The target is a conserved protein from Sulfolobus acidocaldarius.

Target sequence: MTTIKADTLKKLMDAKKLLSDGIIEEGDKIIKELAKSSPRDEYNWFICNIVDTISCDTLFVVLEDIGSNFDLSKCQNLRTIINCGIKLNINSKYFDMALDYLTAQGKKEQLEDISKNLFKLNEQPKPEIVIKIANALKKIGSTREANDLMNEACKRGIKDACASVVVGTTKWT

Starting minibinder sequence: MSEEKEQALATLYLILFHLFFKRNNISEEEKKRLIRRTEREIEIVEKTDDEEELRRMKKDGLKRLAPLEAQ

Predicted structure:
């Protein structure tokens, strides 16, 4: 059984209703206020259960406030964290953790979908983000999709994707 | 607020959370019905100080919550 207080849950529900009604700024404000409190069991559960529903900006603020003890193993949609990192050009440890965990879970289809939509989310992503996603695709066995991603990045002017670039511990060719 | 009232409210808000925000196989019409029912139960719990009634509502709520959490 969760140990989340009723008042915290009520505030979460109020924020979610505001977000669902399109009152984004007020909903995000409540989420940010809840996250600024001292870390508690409530914040790990709360973040993992609302990842899909908060703005990308608010998501990363909240993740940074919780700190390094955040446990992603219970999170419902790690893909949302990755997509937000792409959209905002945020190359943070939480982007890395979400990507690594998705890869370890064998979520091949989700990772391939992320790569397919990468340039729709951000026309000029940081090269590091593209390379990290290509490496994850290669680790999960989606080598064709990794090559396709790097080739598309190269066509778009990301020069690190064009040549025999070292990707992790191996050369990219 | 008593411990039983706190736990009953937390249980009912968790049910709402699953109905609103978690993937489930419940039709939109049934979700609306369950949400309205749960909101009414929250109002009852907020207004009652009868500890035996609060325990019954908590127990009922935990029964409803279990299948939602199992998904």
């Amino acid at each position: 059984m969760t140990t989340i207080k009723a008042d915290t849950l009520k505030k979460l529900m109020d924020a979610k209703k505001l977000l669902s009604d399109g009152i984004i700024e007020e909903g995000d404000k409540i989420i940010k206020e809840l996250a600024k409190s001292s870390p508690r069991d409530e914040y790990n559960w709360f973040i993992c259960n609302i990842v899909d529903t908060i703005s990308c900006d608010t998501l990363f603020v909240v993740l940074e406030d919780i700190g390094s003890n955040f446990d992603l193993s219970k999170c419902q949609n790690l893909r949302t964290i990755i997509n937000c990192g792409i959209k905002l050009n945020i190359n943070s440890k939480y982007f890395d953790m979400a990507l690594d965990y998705l890869t370890a879970q064998g979520k091949k289809e989700q990772l391939e979908d992320i790569s397919k939509n990468l340039f729709k989310l951000n026309e000029q992503p940081k090269p590091e983000i593209v390379i990290k996603i290509a490496n994850a695709l290669k680790k999960i066995g989606s080598t064709r999709e990794a090559n396709d991603l790097m080739n598309e990045a190269c066509k778009r002017g990301i020069k690190d994707a064009c040549a025999s670039v070292v990707v992790g511990t191996t050369k990219w060719t | 607020m008593s411990e039983e009232k706190e736990q009953a409210l937390a249980t009912l808000y968790l049910i709402l959370f699953h109905l609103f925000f978690k993937r489930n196989n419940i039709s939109e019409e049934e979700k609306k019905r369950l949400i309205r029912r749960t909101e009414r139960e929250i109002e009852i719990v907020e207004k009652t100080d009868d500890e035996e009634e609060l325990r019954r509502m908590k127990k009922d709520g935990l029964k409803r919550l279990a299948p939602l959490e199992a998904q």

All structures and effects described here come from computational prediction, and none rests on a binding measurement.

Trial 1 swaps in p.Ala10Ser, and the binder is predicted to bind much like its parent, the starting design. Ala10, in the binder's first helix, packs against target Ala6. Serine keeps that contact and adds a hydrogen bond to the backbone of target Ile4. The new bond may only repay the cost of taking a hydroxyl out of water, and the mutation is not retained.

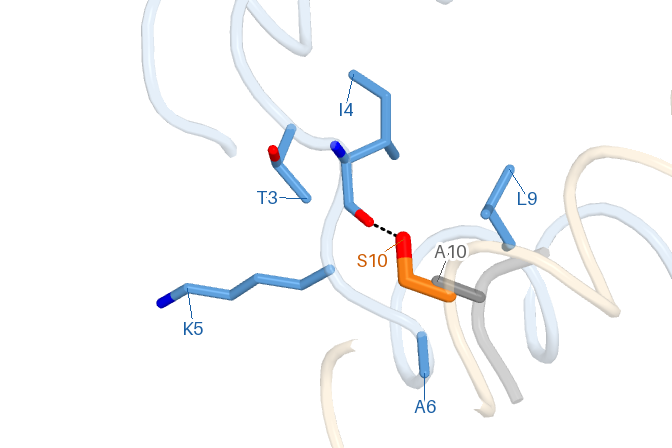
Close-up of p.Ala10Ser near target Ile4, Ala6 and Leu9, with the old side chain in gray, the new one in orange and target residues in blue. These views use one predicted model apiece and draw its polar contacts as dashes; the text follows the consensus of the predictions, so the two can differ.

In trial 2, p.Phe17Lys + p.Phe20Leu + p.Leu62Glu + p.Leu65Phe greatly destabilizes the modelled complex. In the parent, Phe17 lies against target Met13, Trp45 and Asn49, and Phe20 also meets Met13. In the third helix, Leu62 packs on target Met1 and Leu65 grazes it. The variant has no reliable placement on the target. Putting charges at two hydrophobic contacts is a plausible cause, although the four effects cannot be separated. The parent stands.

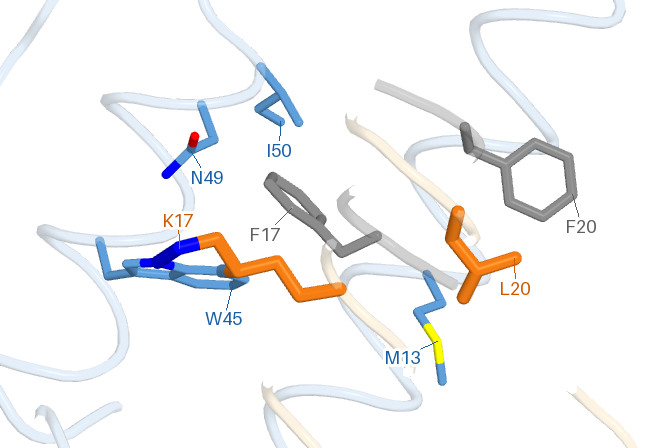
Close-up of p.Phe17Lys + p.Phe20Leu with target Met13, Trp45, Asn49 and Ile50.

With p.Glu6Asp in trial 3, the binder is expected to bind about as readily as before. Glu6, early in the first helix, hydrogen-bonds to the backbone of target Ala6, and the shorter aspartate makes the same bond. Either carboxylate appears able to reach, and Glu6 stays.

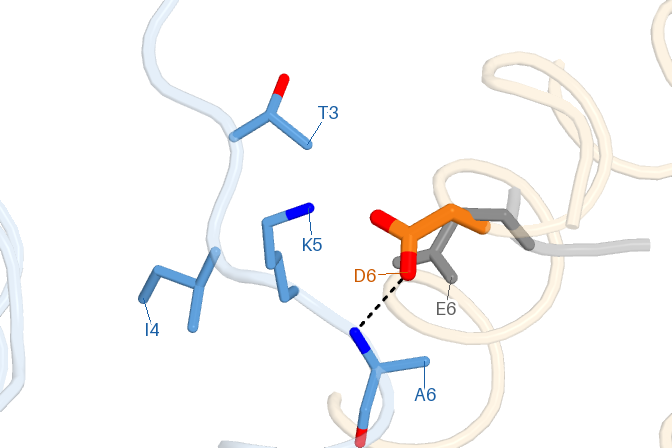
Close-up of p.Glu6Asp with target Thr3, Ile4, Lys5 and Ala6.

Trial 4 introduces p.Leu14Val + p.Lys22Tyr and leaves predicted binding close to that of the parent. Leu14, in the first helix, packs against target Leu9 and Trp45, whereas the smaller valine only brushes Leu9. In the following loop, tyrosine preserves the hydrogen bond from Lys22 to target Asn49. The reduced packing carries no evident cost in this pairing, but neither mutation is kept.

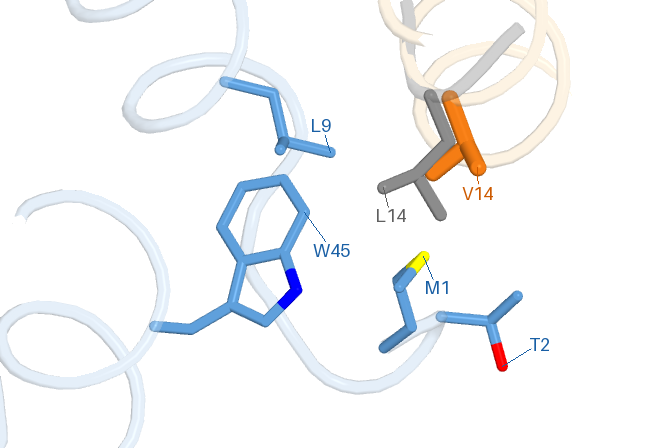
Close-up of p.Leu14Val with target Leu9 and Trp45.

The outcome of p.Tyr13Met in trial 5 is a less stable predicted complex. Tyr13 rests on target Leu9 and Lys10 from the middle of the first helix, and the methionine variant cannot be positioned with confidence. A flexible hydrophobic chain is probably a poor substitute for the broad, rigid ring. Tyr13 is retained.

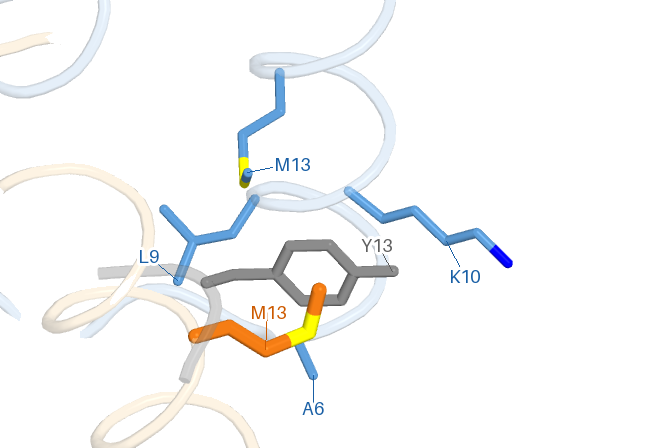
Close-up of p.Tyr13Met with target Ala6, Leu9, Lys10 and Met13.

Carrying p.Tyr13His + p.Leu62Asn in trial 6, the binder is predicted to bind less readily. Histidine offers target Leu9 and Lys10 a smaller, more polar ring, and asparagine replaces the leucine that packs on target Met1. The binding geometry again becomes uncertain. Either loss of nonpolar surface could be responsible, and both mutations are discarded.

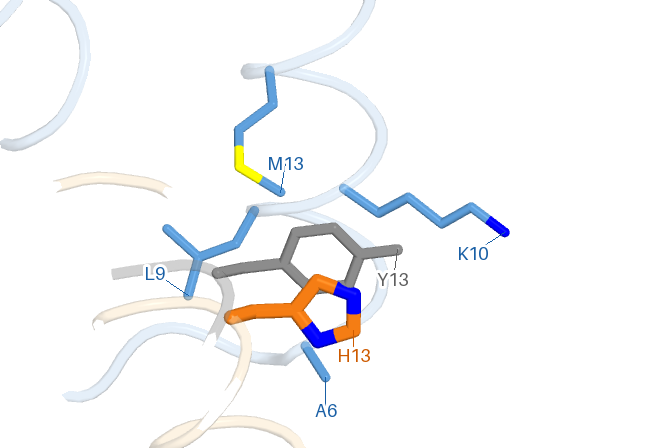
Close-up of p.Tyr13His with target Ala6, Leu9, Lys10 and Met13.

Trial 7 swaps in p.Phe21Asn and yields a stronger binder in the prediction. Phe21, in the loop just beyond the first helix, packs against target Met13 and Lys16, while asparagine makes no persistent contact. The contacts therefore do not explain the gain. Asparagine may suit the loop's shape better, or removing the ring may let its neighbours settle. This variant becomes the parent.

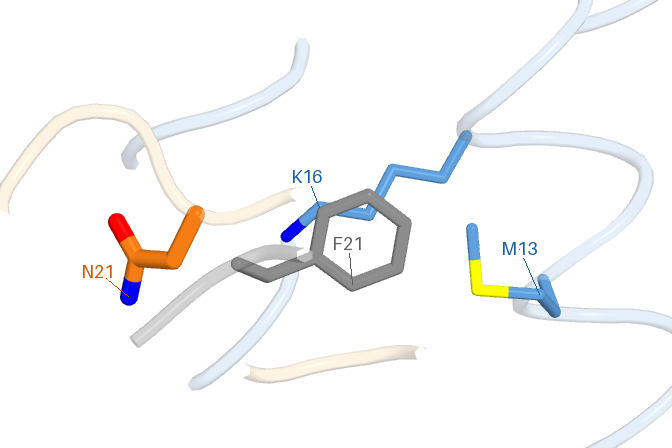
Close-up of p.Phe21Asn with target Met13 and Lys16.

In trial 8, p.Lys5Gln leaves the computed stability of the complex essentially unchanged. Neither lysine nor glutamine at this position near the start of the first helix engages the target consistently, which probably explains why the lost charge matters little. The mutation is not carried forward.

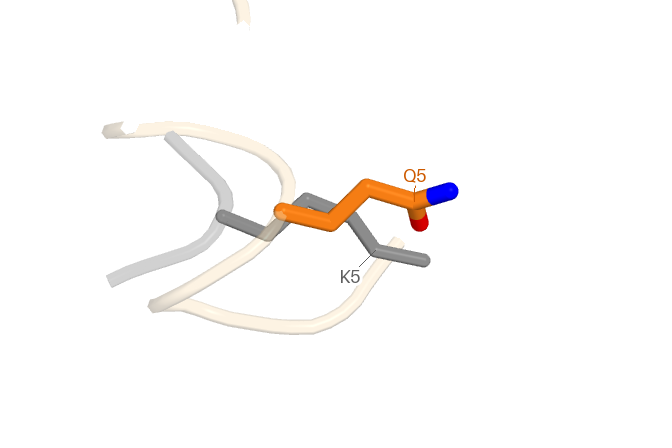
Close-up of p.Lys5Gln, with no target residue near enough to be drawn.

With p.Ala10Arg + p.Phe17Met + p.Phe20Tyr in trial 9, the binder is expected to bind more readily. Where Ala10 packed on target Ala6, arginine hydrogen-bonds to the backbone of target Ile4 and packs on Leu9. Met17 keeps the contacts that Phe17 makes in this parent with target Leu12, Met13 and Asn49, extends to Lys16 and Trp45, and forms a backbone hydrogen bond to Lys16. Tyr20 stays on target Met13 but gives up the phenylalanine's contact with Lys16.

The long, flexible side chains at positions 10 and 17 may follow the target surface more closely, although no single mutation can be credited. All three enter the parent.

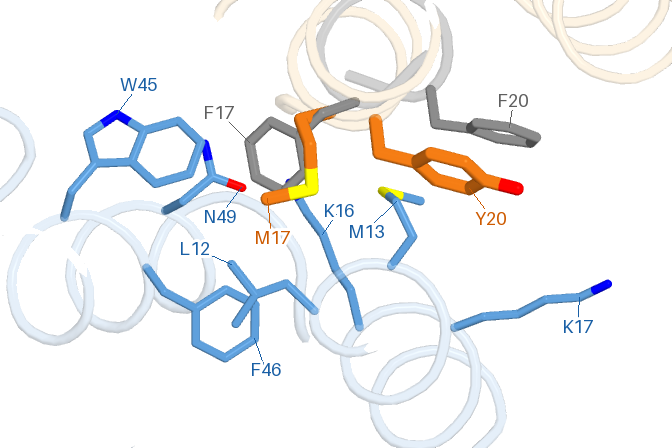
Close-up of p.Phe17Met + p.Phe20Tyr with target Leu12, Met13, Lys16, Trp45 and Asn49.

Trial 10 brings in p.Leu14Met + p.Asn25Arg, and predicted binding strengthens. Met14 packs against target Leu9 and Trp45, as leucine did, and loop position 25 has no lasting contact before or after. Elsewhere, binder Arg10 gains packing on target Ala6, and binder Met17 on target Leu9. These additions suggest a closer seating of the first helix, but do not show which mutation causes it. Both are retained.

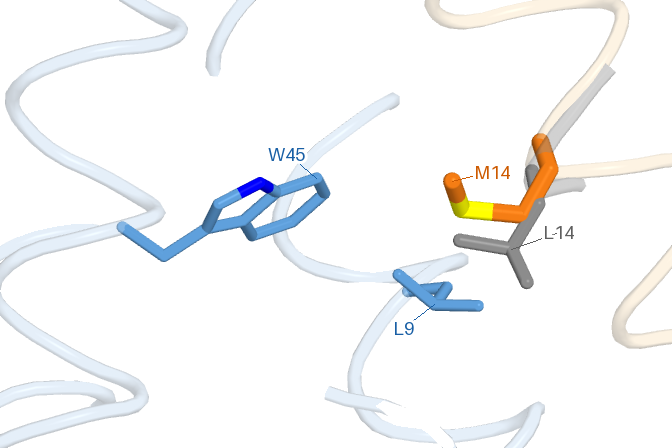
Close-up of p.Leu14Met with target Leu9 and Trp45.

The outcome of p.Arg10Ser in trial 11 is a destabilized complex in the model. In the current parent, Arg10 hydrogen-bonds to the backbone of target Thr2 and Ile4 and lies along Lys5, Ala6 and Leu9. Serine preserves only the Ile4 bond and the Ala6 packing. In this background the reach of arginine appears useful, with its tip bonding to the backbone and its aliphatic stem supplying packing. The parent keeps Arg10.

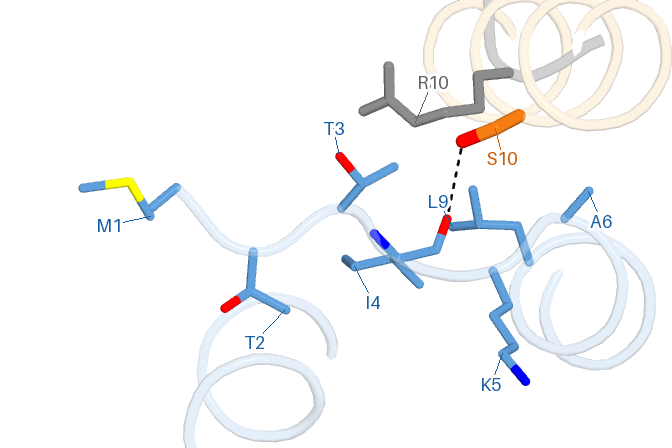
Close-up of p.Arg10Ser with target Thr2, Ile4, Lys5, Ala6 and Leu9.

Bearing p.Glu6Ala + p.Arg10Asn in trial 12, the binder is predicted to bind far less readily. In the parent, Glu6 packs on target Ala6 and bonds to its backbone, while Arg10 bonds to target Thr2 and Ile4. Alanine has no side-chain group for hydrogen bonding, and asparagine lacks the length of arginine. No dependable bound arrangement emerges, possibly because both attachments to the target's N-terminal segment are disturbed at once. The pair is dropped.

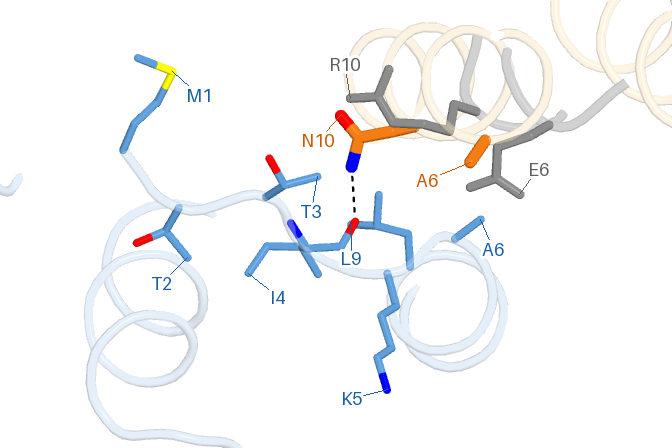
Close-up of p.Glu6Ala + p.Arg10Asn with target Thr2, Ile4, Lys5, Ala6 and Leu9.

Trial 13 swaps in p.Tyr20Glu and gives a much weaker predicted binder. Tyr20, at the end of the first helix, packs against target Met13 and Lys17, and glutamate trades this for a salt bridge with target Lys16. Its neighbours also shift: binder Leu16 leaves target Met13, and binder Met17 loses target Leu12 and Lys16 while picking up Phe46. With these neighbours, the salt bridge apparently fails to offset the disrupted packing. The parent is unchanged.

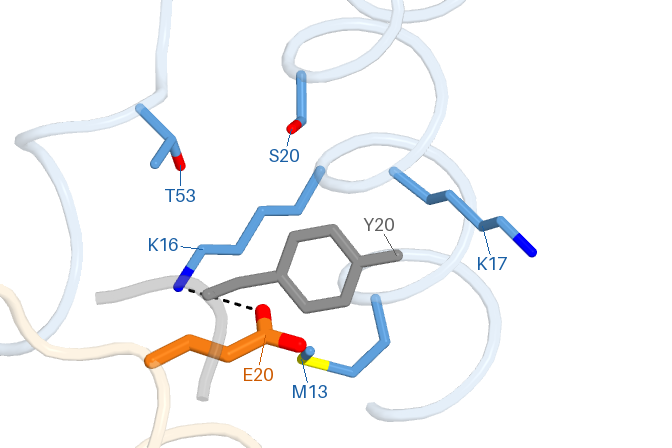
Close-up of p.Tyr20Glu with target Met13, Lys16, Lys17 and Thr53.

In trial 14, p.Arg10Ser + p.Met17Ile + p.His18Gln + p.Tyr20Glu stabilizes the predicted complex. Ser10 again keeps only the bond to target Ile4 and the packing on Ala6. Ile17 holds target Leu9 and Met13 but releases Leu12 and Lys16, and Gln18 lightly touches target Trp45, where histidine had no consistent contact. Glu20 replaces the tyrosine's packing with a salt bridge to target Lys16 and a contact with Thr53. Binder Tyr13 gains target Ala6, while binder Asn21 loses its packing on target Asp52 and binder Glu39 its salt bridge with target Lys17.

Ser10 and Glu20 were each unfavorable alone in this same parent, so their effects depend on the accompanying changes. One possibility is that the compact isoleucine lets the helix sit so that Glu20 pairs with target Lys16 while binder Leu16 stays on target Met13. The contribution of Ile17 is not isolated, however, and all four mutations are carried forward together.

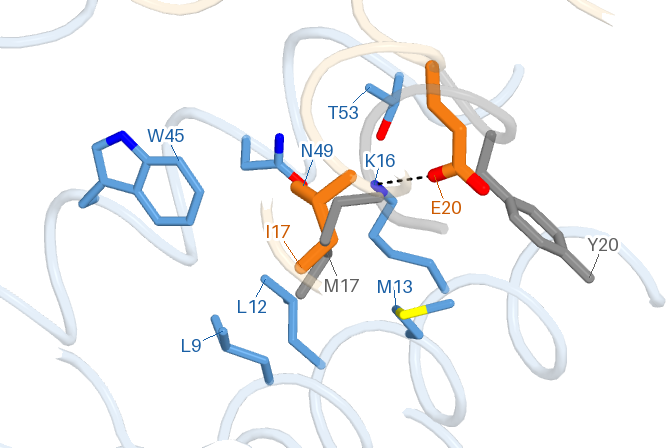
Close-up of p.Met17Ile + p.Tyr20Glu with target Leu9, Met13, Lys16 and Thr53.

With p.Tyr13Glu in trial 15, the binder is expected to bind much less readily. Tyr13 now covers target Ala6, Leu9 and Met13, and the glutamate variant finds no well-defined position on the target. A charged group is probably ill suited to this nonpolar patch, and the result agrees with the earlier losses on removing the tyrosine ring. The mutation is rejected.

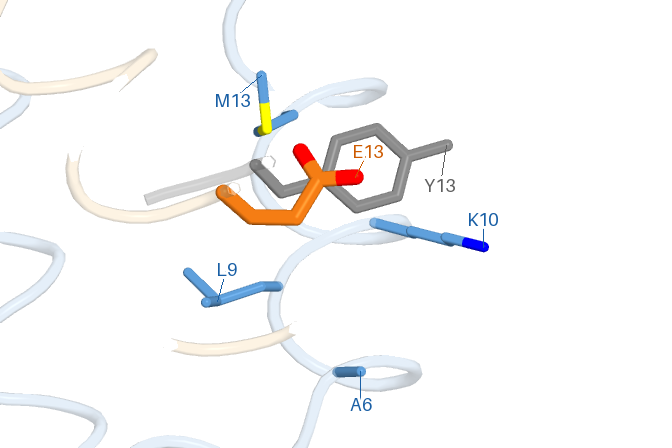
Close-up of p.Tyr13Glu with target Ala6, Leu9, Lys10 and Met13.

The best design overall is that of trial 14, which differs from the start by p.Ala10Ser + p.Leu14Met + p.Phe17Ile + p.His18Gln + p.Phe20Glu + p.Phe21Asn + p.Asn25Arg. It is predicted to bind far better than the starting design, through a confidently modelled interface.

Final sequence: MSEEKEQALSTLYMILIQLENKRNRISEEEKKRLIRRTEREIEIVEKTDDEEELRRMKKDGLKRLAPLEAQ

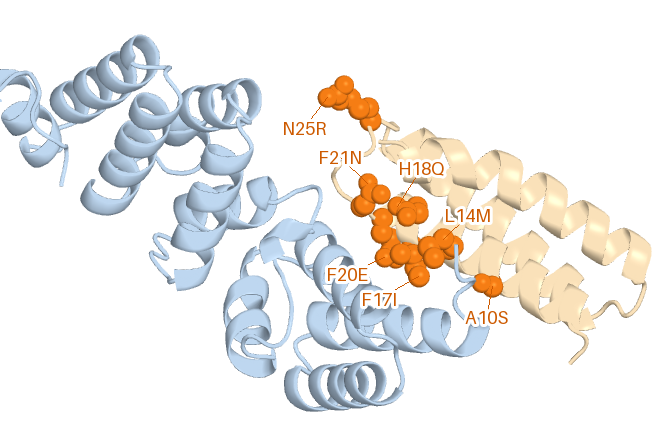
The whole final complex, with the target in pale blue, the binder in pale orange and the side chains that differ from the start as orange spheres.

For this target, the predictions favor a helix that lays a hydrophobic face across target Ala6, Leu9, Met13 and Trp45. On the binder, that face consists of tyrosine at position 13, methionine at 14, leucine at 16 and an uncharged, nonpolar residue such as isoleucine or methionine at 17. At one end, they favor hydrogen bonds to the backbone of target Ile4 and Ala6, from an acidic residue at binder position 6 and from serine or arginine at 10, depending on the rest of the helix.

At the other end, the best model pairs binder Glu20 with target Lys16 and prefers asparagine to phenylalanine at binder position 21. Binder Lys22 packs on target Asp52 and Thr53 and hydrogen-bonds to Asp52 and Ile54. Binder Arg23, which no trial varies, forms a salt bridge with target Asp52, bonds to Gln76 and packs on Asn77.

The predictions argue against replacing Tyr13 and, less directly, against placing charge on the hydrophobic face or weakening positions 6 and 10 together. They also disfavor exchanging Tyr20 for glutamate or Arg10 for serine in isolation, since those exchanges pay off only as part of a combined change to the helix.